# Fitting a helical minibinder to dihydroneopterin aldolase

The surface covered by this minibinder combined a patch of β-strands, the loops beside it and the edges of nearby helices. It belonged to dihydroneopterin aldolase from Neomegalonema, and the 77-residue binder lay across it with two helices.

Target sequence: MTEVQNEYTRILIRDLQISASIGVYHHEKLAFQPILVNIELTLGPDLQARPAVFVPAKMRKQDREYADVVCYASVCEQVERLARDRHTELVETLVEAIAELCLSDGRVEAVRVRVEKTAAVPRARAVGAEILRRRKRV

Starting binder sequence: SLFAIEVRFTQRFFRFLEARDGRPGPLMDRAIALQQEFLERFGEQRRRGGRLDEAMRAFYAEIERRLAEIEEEARRQ

The two are predicted to dock like this:
Amino acid sequence: MTEVQNEYTRILIRDLQISASIGVYHHEKLAFQPILVNIELTLGPDLQARPAVFVPAKMRKQDREYADVVCYASVCEQVERLARDRHTELVETLVEAIAELCLSDGRVEAVRVRVEKTAAVPRARAVGAEILRRRKRV
Amino acid sequence: SLFAIEVRFTQRFFRFLEARDGRPGPLMDRAIALQQEFLERFGEQRRRGGRLDEAMRAFYAEIERRLAEIEEEARRQ
Repeated sequence: MTEVQNEYTRILIRDLQISASIGVYHHEKLAFQPILVNIELTLGPDLQARPAVFVPAKMRKQDREYADVVCYASVCEQVERLARDRHTELVETLVEAIAELCLSDGRVEAVRVRVEKTAAVPRARAVGAEILRRRKRV
Repeated sequence: SLFAIEVRFTQRFFRFLEARDGRPGPLMDRAIALQQEFLERFGEQRRRGGRLDEAMRAFYAEIERRLAEIEEEARRQ
């Protein structure tokens, strides 16, 4: 038996700090608030896995590392727009929207998304929601 | 850090809004515009990879003074 099975590559966005229009309370509908977003993208081991998403360690050389950095930056930019461009009442709704955004890339087999409101409950460091969403197989 | 300041200021701002029960008017409009100005400037700095430097501290101090003025004016109403 020589077959290698179930290898995964995970791409991490940790503690993305953005401003969001989010919340059910009246005061939350009037102004943006800081949130933290954490995303884990799991890429499947299939033959369509792209090397560009799996970034080998490399030495920095005049900012020449750019293919997968652009990919991370694009996800962060799209998440920020998603959080800013419309008011989202429930944190769970934003969590689901981010998961859908990530799964729109066919290379993504699963995504874990966590969104935390950091200013909503003064006695808590943060409050929020997290989901793990897998690509449906037909 | 920049984000910690954003959190603390937003908490203070939300307390102000809650205390007024979201009452519309020129004072509320000034407070909302101030919060937006604050978050835009701090967000821009964060996206650039910038730090909490002397210029950002001076900017935040001015933002705090302006919010204090709004809070004081609100108490007179």

All structures and outcomes here were computed by modelling, and none was confirmed by experiment. Each candidate was built from the best design so far, called the reference, and compared with it. Mutations always refer to the binder.

## The helix faces and the target's rim

The first candidate combined F14→Q, E18→R and G43→A. In helix 1, F14 had rested on target H27 and Q33, and E18 had hydrogen-bonded to target H27; G43, in helix 2, had no steady contact. The set was classed as affinity-reducing in the prediction. Q14 and R18 both touched target H27, but the hydrogen bond and the packing on target Q33 were gone, and A43 added no contact. Either loss may have mattered.

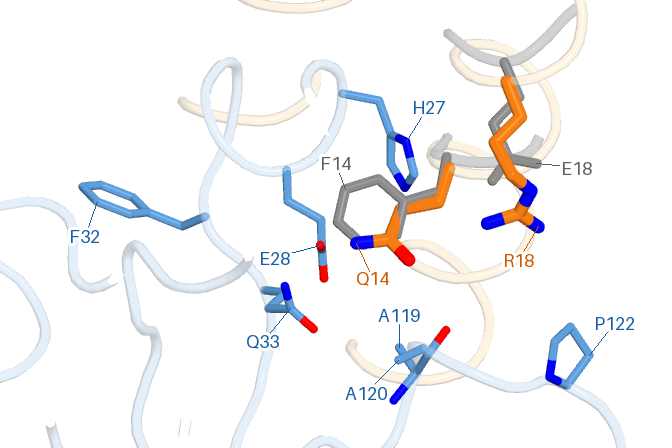
F14→Q and E18→R near target H27 and Q33, with old side chains gray, new ones orange and target residues blue. Here and below, any dashes link polar atoms that lie close in one sampled model; the discussion ignores those that don't recur across predictions.

Next came R46→D in helix 2, where the arginine had lain against target Q17 and hydrogen-bonded to its backbone. This mutation was expected to lower affinity sharply. D46 made no steady contact, and the neighboring binder R47 lost its salt bridge to target E80. Aspartate is short and cannot donate a hydrogen bond as arginine does, which probably left this end of the helix unanchored.

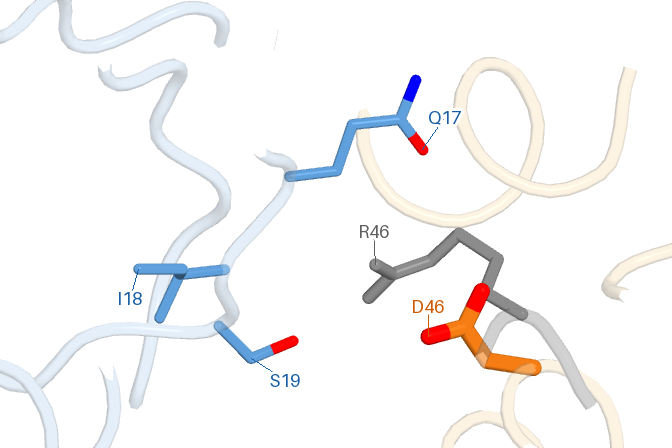
R46→D beside target Q17, I18 and S19.

Q11→F put an aromatic ring on helix 1, where glutamine had touched target A119. The predicted consequence for complex formation was no real difference. F11 spread along the target loop from A119 to P122, so extra nonpolar contact there was apparently not enough to help. The starting design remained the reference.

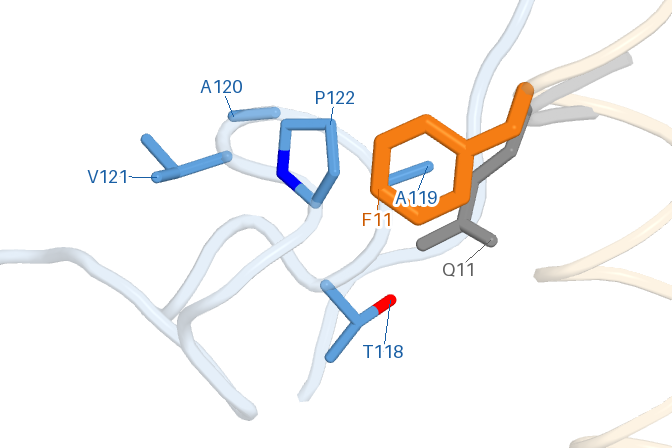
Q11→F against the target loop from T118 to P122.

## Helix 1 along the strands

Another candidate carried F3→L, E6→R and L17→P. F3 had nestled among target Q17, P34, L36 and T118, E6 had grazed target S19 and P34, and L17 had leaned on target H27 and L30. Modelled binding was far looser than for the reference, and no reliable arrangement of the complex emerged. Proline tends to break a helix, though the other mutations could also have contributed.

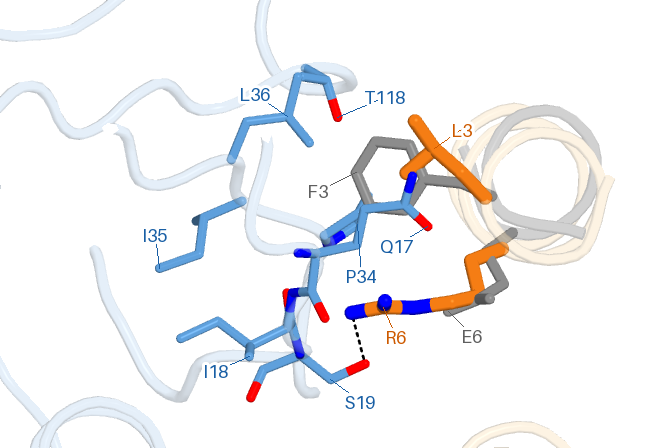
F3→L and E6→R near target Q17, S19, P34 and L36.

F3→R and T10→K brought positive charges to the F3 site and to a threonine that had sat against target Q33, P34 and A119. The prediction classed the pair as strongly affinity-reducing. The binder could not be placed with confidence. Long, charged side chains plausibly suited neither close-packed site, since burying a charge costs its favorable interactions with water.

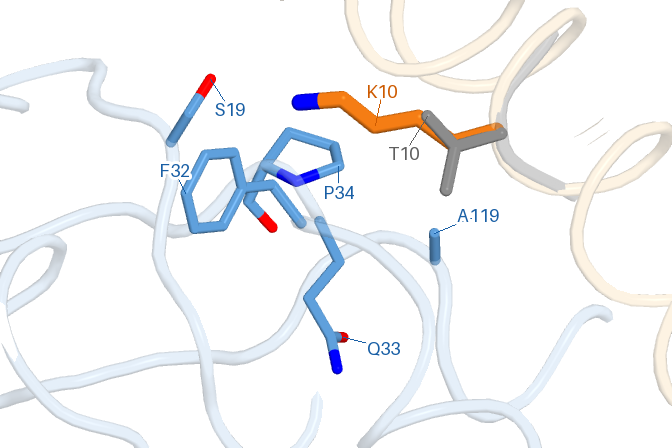
T10→K near target Q33, P34 and A119, with the candidate overlaid on the reference pose.

F3→T with R46→Y changed both the ring on the target's strands and the arginine bonded to target Q17. Together they were expected to lower affinity. T3 only brushed target Q17, while Y46 packed against it without the backbone hydrogen bond, and the salt bridge from binder R47 disappeared. Both sites had given something up, so neither could be singled out.

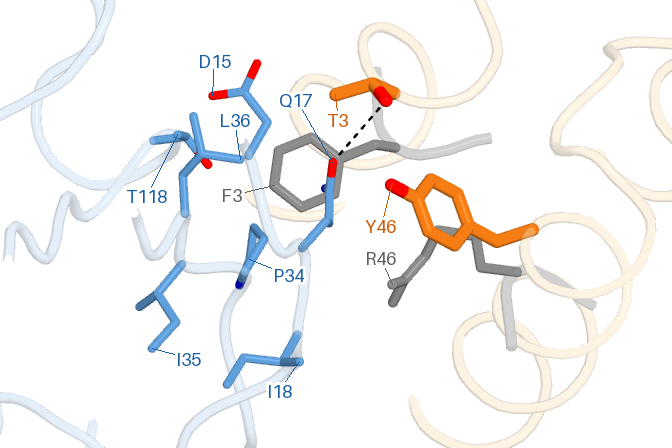
F3→T and R46→Y around target Q17, P34 and L36.

Q11→R, F14→Q and Q35→Y were tried together. Q11 had touched target A119, F14 had covered target H27 and Q33, and Q35 in helix 2 had skimmed target A31 and F32. The computed effect on complex formation was a large loss. With no dependable pose to inspect, the cause stayed open, although F14→Q had now appeared in two weaker predictions.

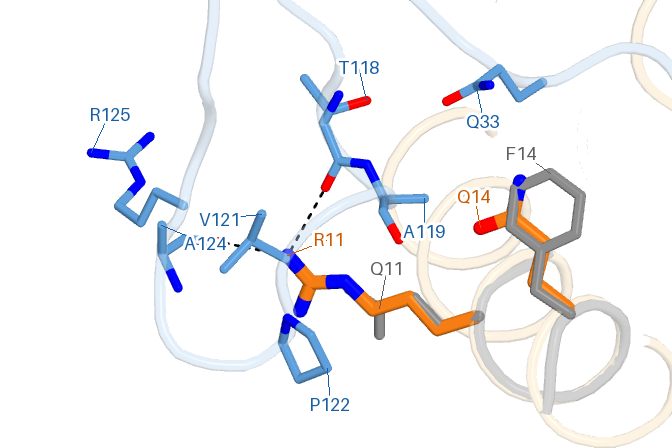
Q11→R and F14→Q near target Q33 and the loop from T118 to R125.

The next set was E6→A, V7→S and Q35→M. E6 and Q35 had made only glancing contacts, whereas V7 had fitted against target P34, T118 and A119. This binder was predicted to be much looser than the reference. The model settled on no convincing complex. Replacing valine with a small polar residue may have opened a gap in the nonpolar face, but that mutation was not tested alone.

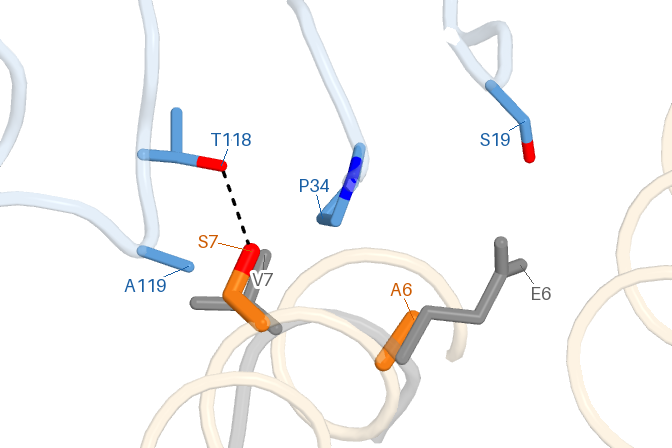
V7→S and E6→A near target S19, P34, T118 and A119.

## Helix 1 between target H27 and P34

E18→I, on its own, replaced the glutamate that had packed on and hydrogen-bonded to target H27. Its computed classification was strongly affinity-reducing. The binder shifted, leaving I18 in faint contact with target H27, A119, A120 and P122. Despite new polar contacts elsewhere, binder F3 slipped off target P34 and L36, and binder V7 off P34. A branched, nonpolar residue here seemed to favor a pose that sacrificed the strand packing.

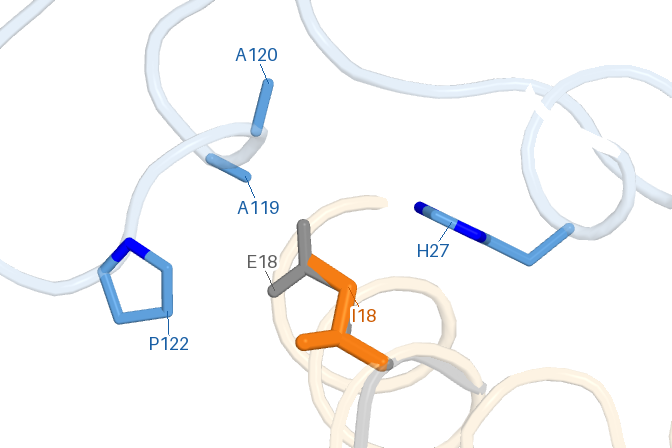
E18→I near target H27, A119, A120 and P122, with the reference binder overlaid on the candidate's pose.

F3→L was then tested alone, at the ring that had spanned target Q17, P34, L36 and T118. It was expected to lower affinity greatly. L3 still reached target Q17 and L36 but missed P34 and T118, and binder V7 also lost target P34. Being hydrophobic was apparently insufficient: the site seemed to need the broad, flat shape of phenylalanine.

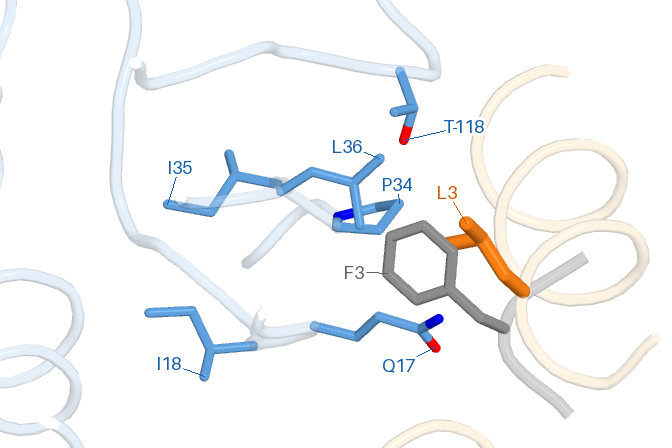
F3→L among target Q17, P34, L36 and T118.

T10→L, E18→Q and G22→S followed. T10 had touched target Q33, P34 and A119, E18 had bonded to target H27, and G22, in the binder's loop, had barely reached target H26 and L30. The predicted result was a major loss in complex formation. In a shifted pose, L10 lay on target S19 and P34, while Q18 and S22 hydrogen-bonded to the backbone of target A120 and H27, respectively. Binder F3 and V7 again left target P34, a loss the new bonds apparently could not offset.

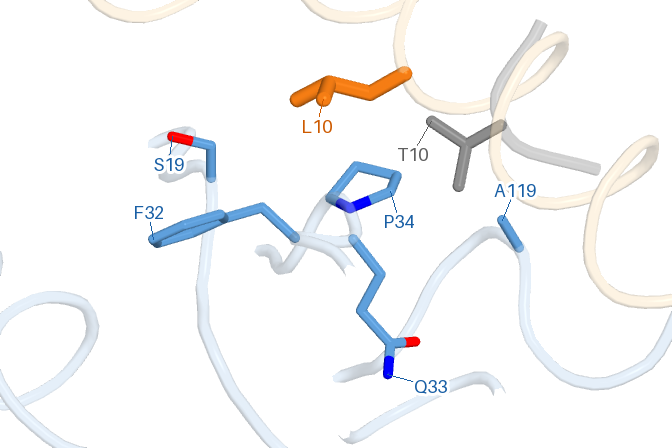
T10→L near target S19, Q33, P34 and A119.

F3→H, E6→L and Q11→L altered the ring on the strands, the light contact with target S19 and P34, and the contact with target A119. The candidate was modelled as far looser than the reference. H3 hydrogen-bonded to target Q17, L6 packed on target Q17 and P34, and L11 stayed on target A119. However, the original packing at position 3 vanished, as did that of binder V7, suggesting that a polar ring was a poor substitute.

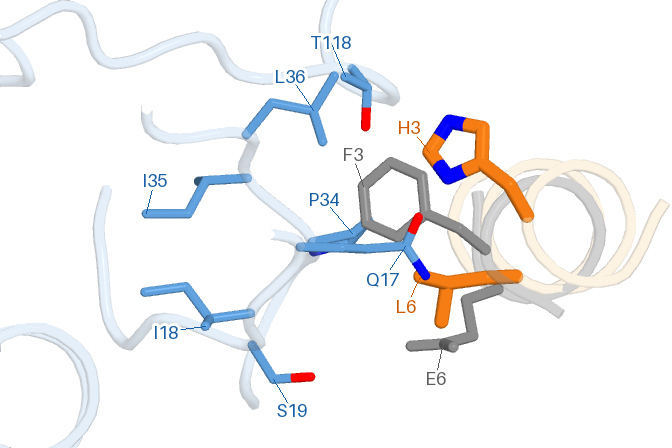
F3→H and E6→L near target Q17, P34, L36 and T118.

L17→K and E18→N changed adjacent residues that had both met target H27, with L17 also touching target L30. The pair was predicted to be strongly affinity-reducing. No trustworthy pose was found. Lysine may have placed a charge where leucine had offered nonpolar cover, but its effect could not be separated from that of the asparagine.

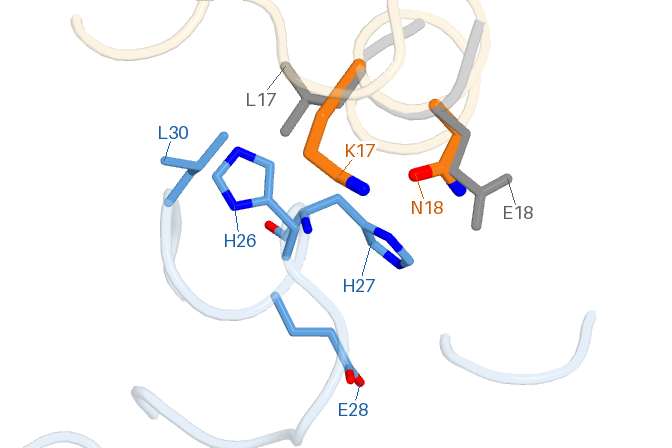
L17→K and E18→N near target H27 and L30, with the candidate overlaid on the reference pose.

T10→I, F13→A and F14→L reshaped the middle of helix 1. T10 had lain on target Q33, P34 and A119, F13 on target A31, and F14 on target H27 and Q33. Affinity was expected to fall steeply. The binder's position was left uncertain. Removing two rings at once probably stripped away much of the complementary surface, even though the replacements were all nonpolar.

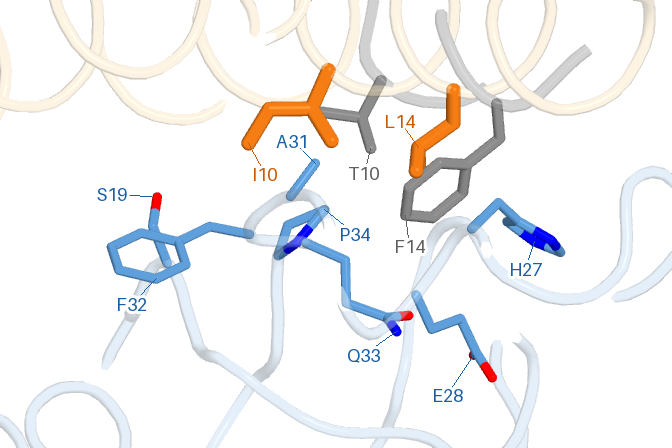
T10→I and F14→L near target H27, Q33 and P34.

## The target's loops and helix 2

Q11→R was tried by itself, where glutamine had simply packed on target A119. The predicted consequence for complex formation was a gain, and this candidate became the reference. R11 kept that contact and hydrogen-bonded to the backbone of target T118, P122, A124 and R125. Arginine's long arm ends in a group rich in hydrogen-bond donors, well suited to a loop's exposed carbonyl oxygens. That likely explained why it helped where phenylalanine had not. Its earlier pairing with F14→Q and Q35→Y had hidden the benefit.

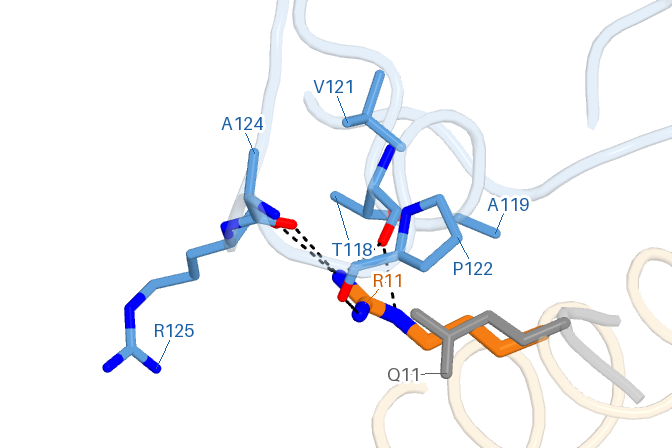
Q11→R at target T118, A119, P122, A124 and R125.

With R11 in place, E18→D and L39→M were introduced. E18 now only packed on target H27, and L39 in helix 2 touched target F32. The binder was predicted to be tighter than the reference and replaced it. D18 had no steady contact, but M39 extended across target S19, F32, Q33 and P34, and binder R46 gained a hydrogen bond to target S19. Flexible methionine plausibly fitted this surface better, although neither mutation was isolated. Contact from position 18 was evidently dispensable in this design.

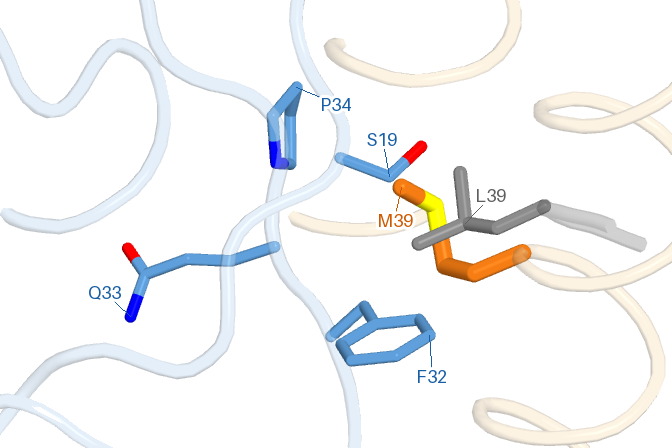
L39→M beside target S19, F32, Q33 and P34.

R11→Q, M28→R and Q35→A were applied to that new reference. R11 had gripped the target loop's backbone, M28 had grazed target H26 and H27, and Q35 had packed on target A31 while hydrogen-bonding to the backbone of target F32. The prediction classed the set as strongly affinity-reducing, so it was dropped. Q11 retained only target A119, R28 brushed target H26 and L30, and A35 lost contact. Binder M39 also withdrew from target S19 and P34. The missing backbone bonds were a likely cause, consistent with the earlier result for arginine alone.

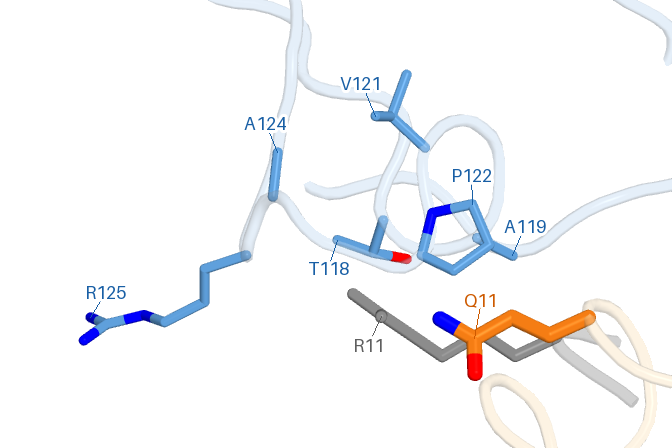
R11→Q at the target loop from T118 to R125.

M28→I, D29→E and E40→L changed helix 2, where M28 had only skimmed target H26 and H27 and the two acidic residues had no steady contacts. These mutations were expected to raise affinity and were kept. I28 made no steady contact, but E29 hydrogen-bonded to target H26 and L40 packed on target F32, which binder Q36 now engaged as well. Glutamate's extra reach and leucine's nonpolar cover for the ring may both have helped, despite the loss of the salt bridge between binder R47 and target E80.

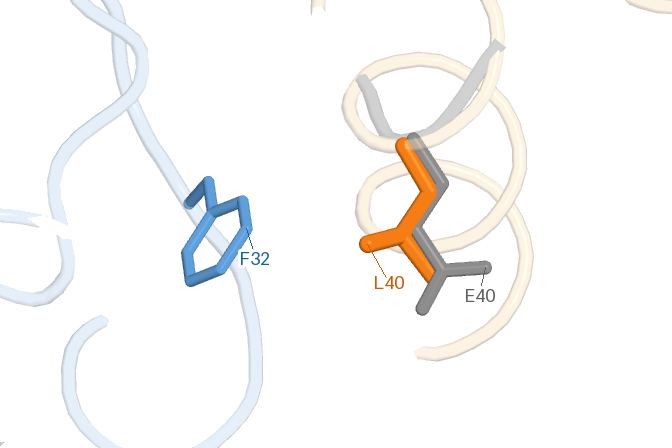
E40→L beside target F32.

## What this surface favors

That candidate was the best overall. It carried Q11→R, E18→D, M28→I, D29→E, L39→M and E40→L, had a confidently modelled interface, and was predicted to bind far better than the starting design.

Final binder sequence: SLFAIEVRFTRRFFRFLDARDGRPGPLIERAIALQQEFMLRFGEQRRRGGRLDEAMRAFYAEIERRLAEIEEEARRQ

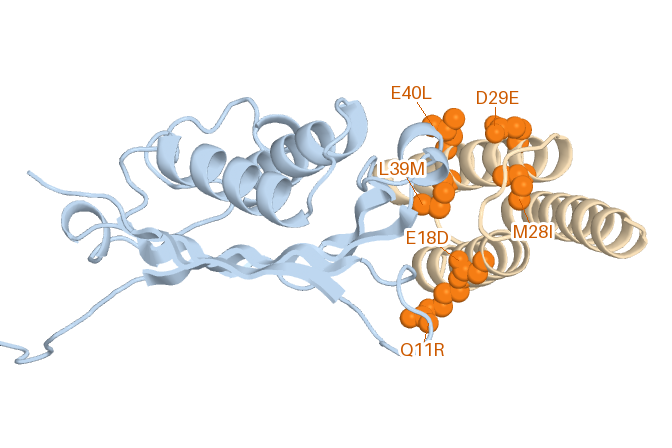
The final complex, with the target pale blue, the binder pale orange and side chains that differ from the start as orange spheres.

The predictions favored a close nonpolar fit flanked by hydrogen bonds to the target's backbone. Single mutations gave the clearest support to phenylalanine at binder position 3, over target P34 and L36; arginine at 11, reaching the target loop from T118 to R125; and arginine at 46, beside target Q17.

Combined mutations gave more tentative support to compact V7 and T10 near target P34, and to aromatic F13 and F14 and nonpolar L17 near target H27. On helix 2, the favored design surrounded target F32 with hydrophobic M39 and L40 and hydrogen-bonding Q35 and Q36, while E29 reached target H26.

The predictions argued against smaller or polar residues at position 3, aspartate at 46 and isoleucine at 18, where an acidic residue was compatible. They also suggested avoiding charge or proline in the packed face of helix 1 at positions 3, 10 and 17, and any new contact that came at the price of the packing on target P34.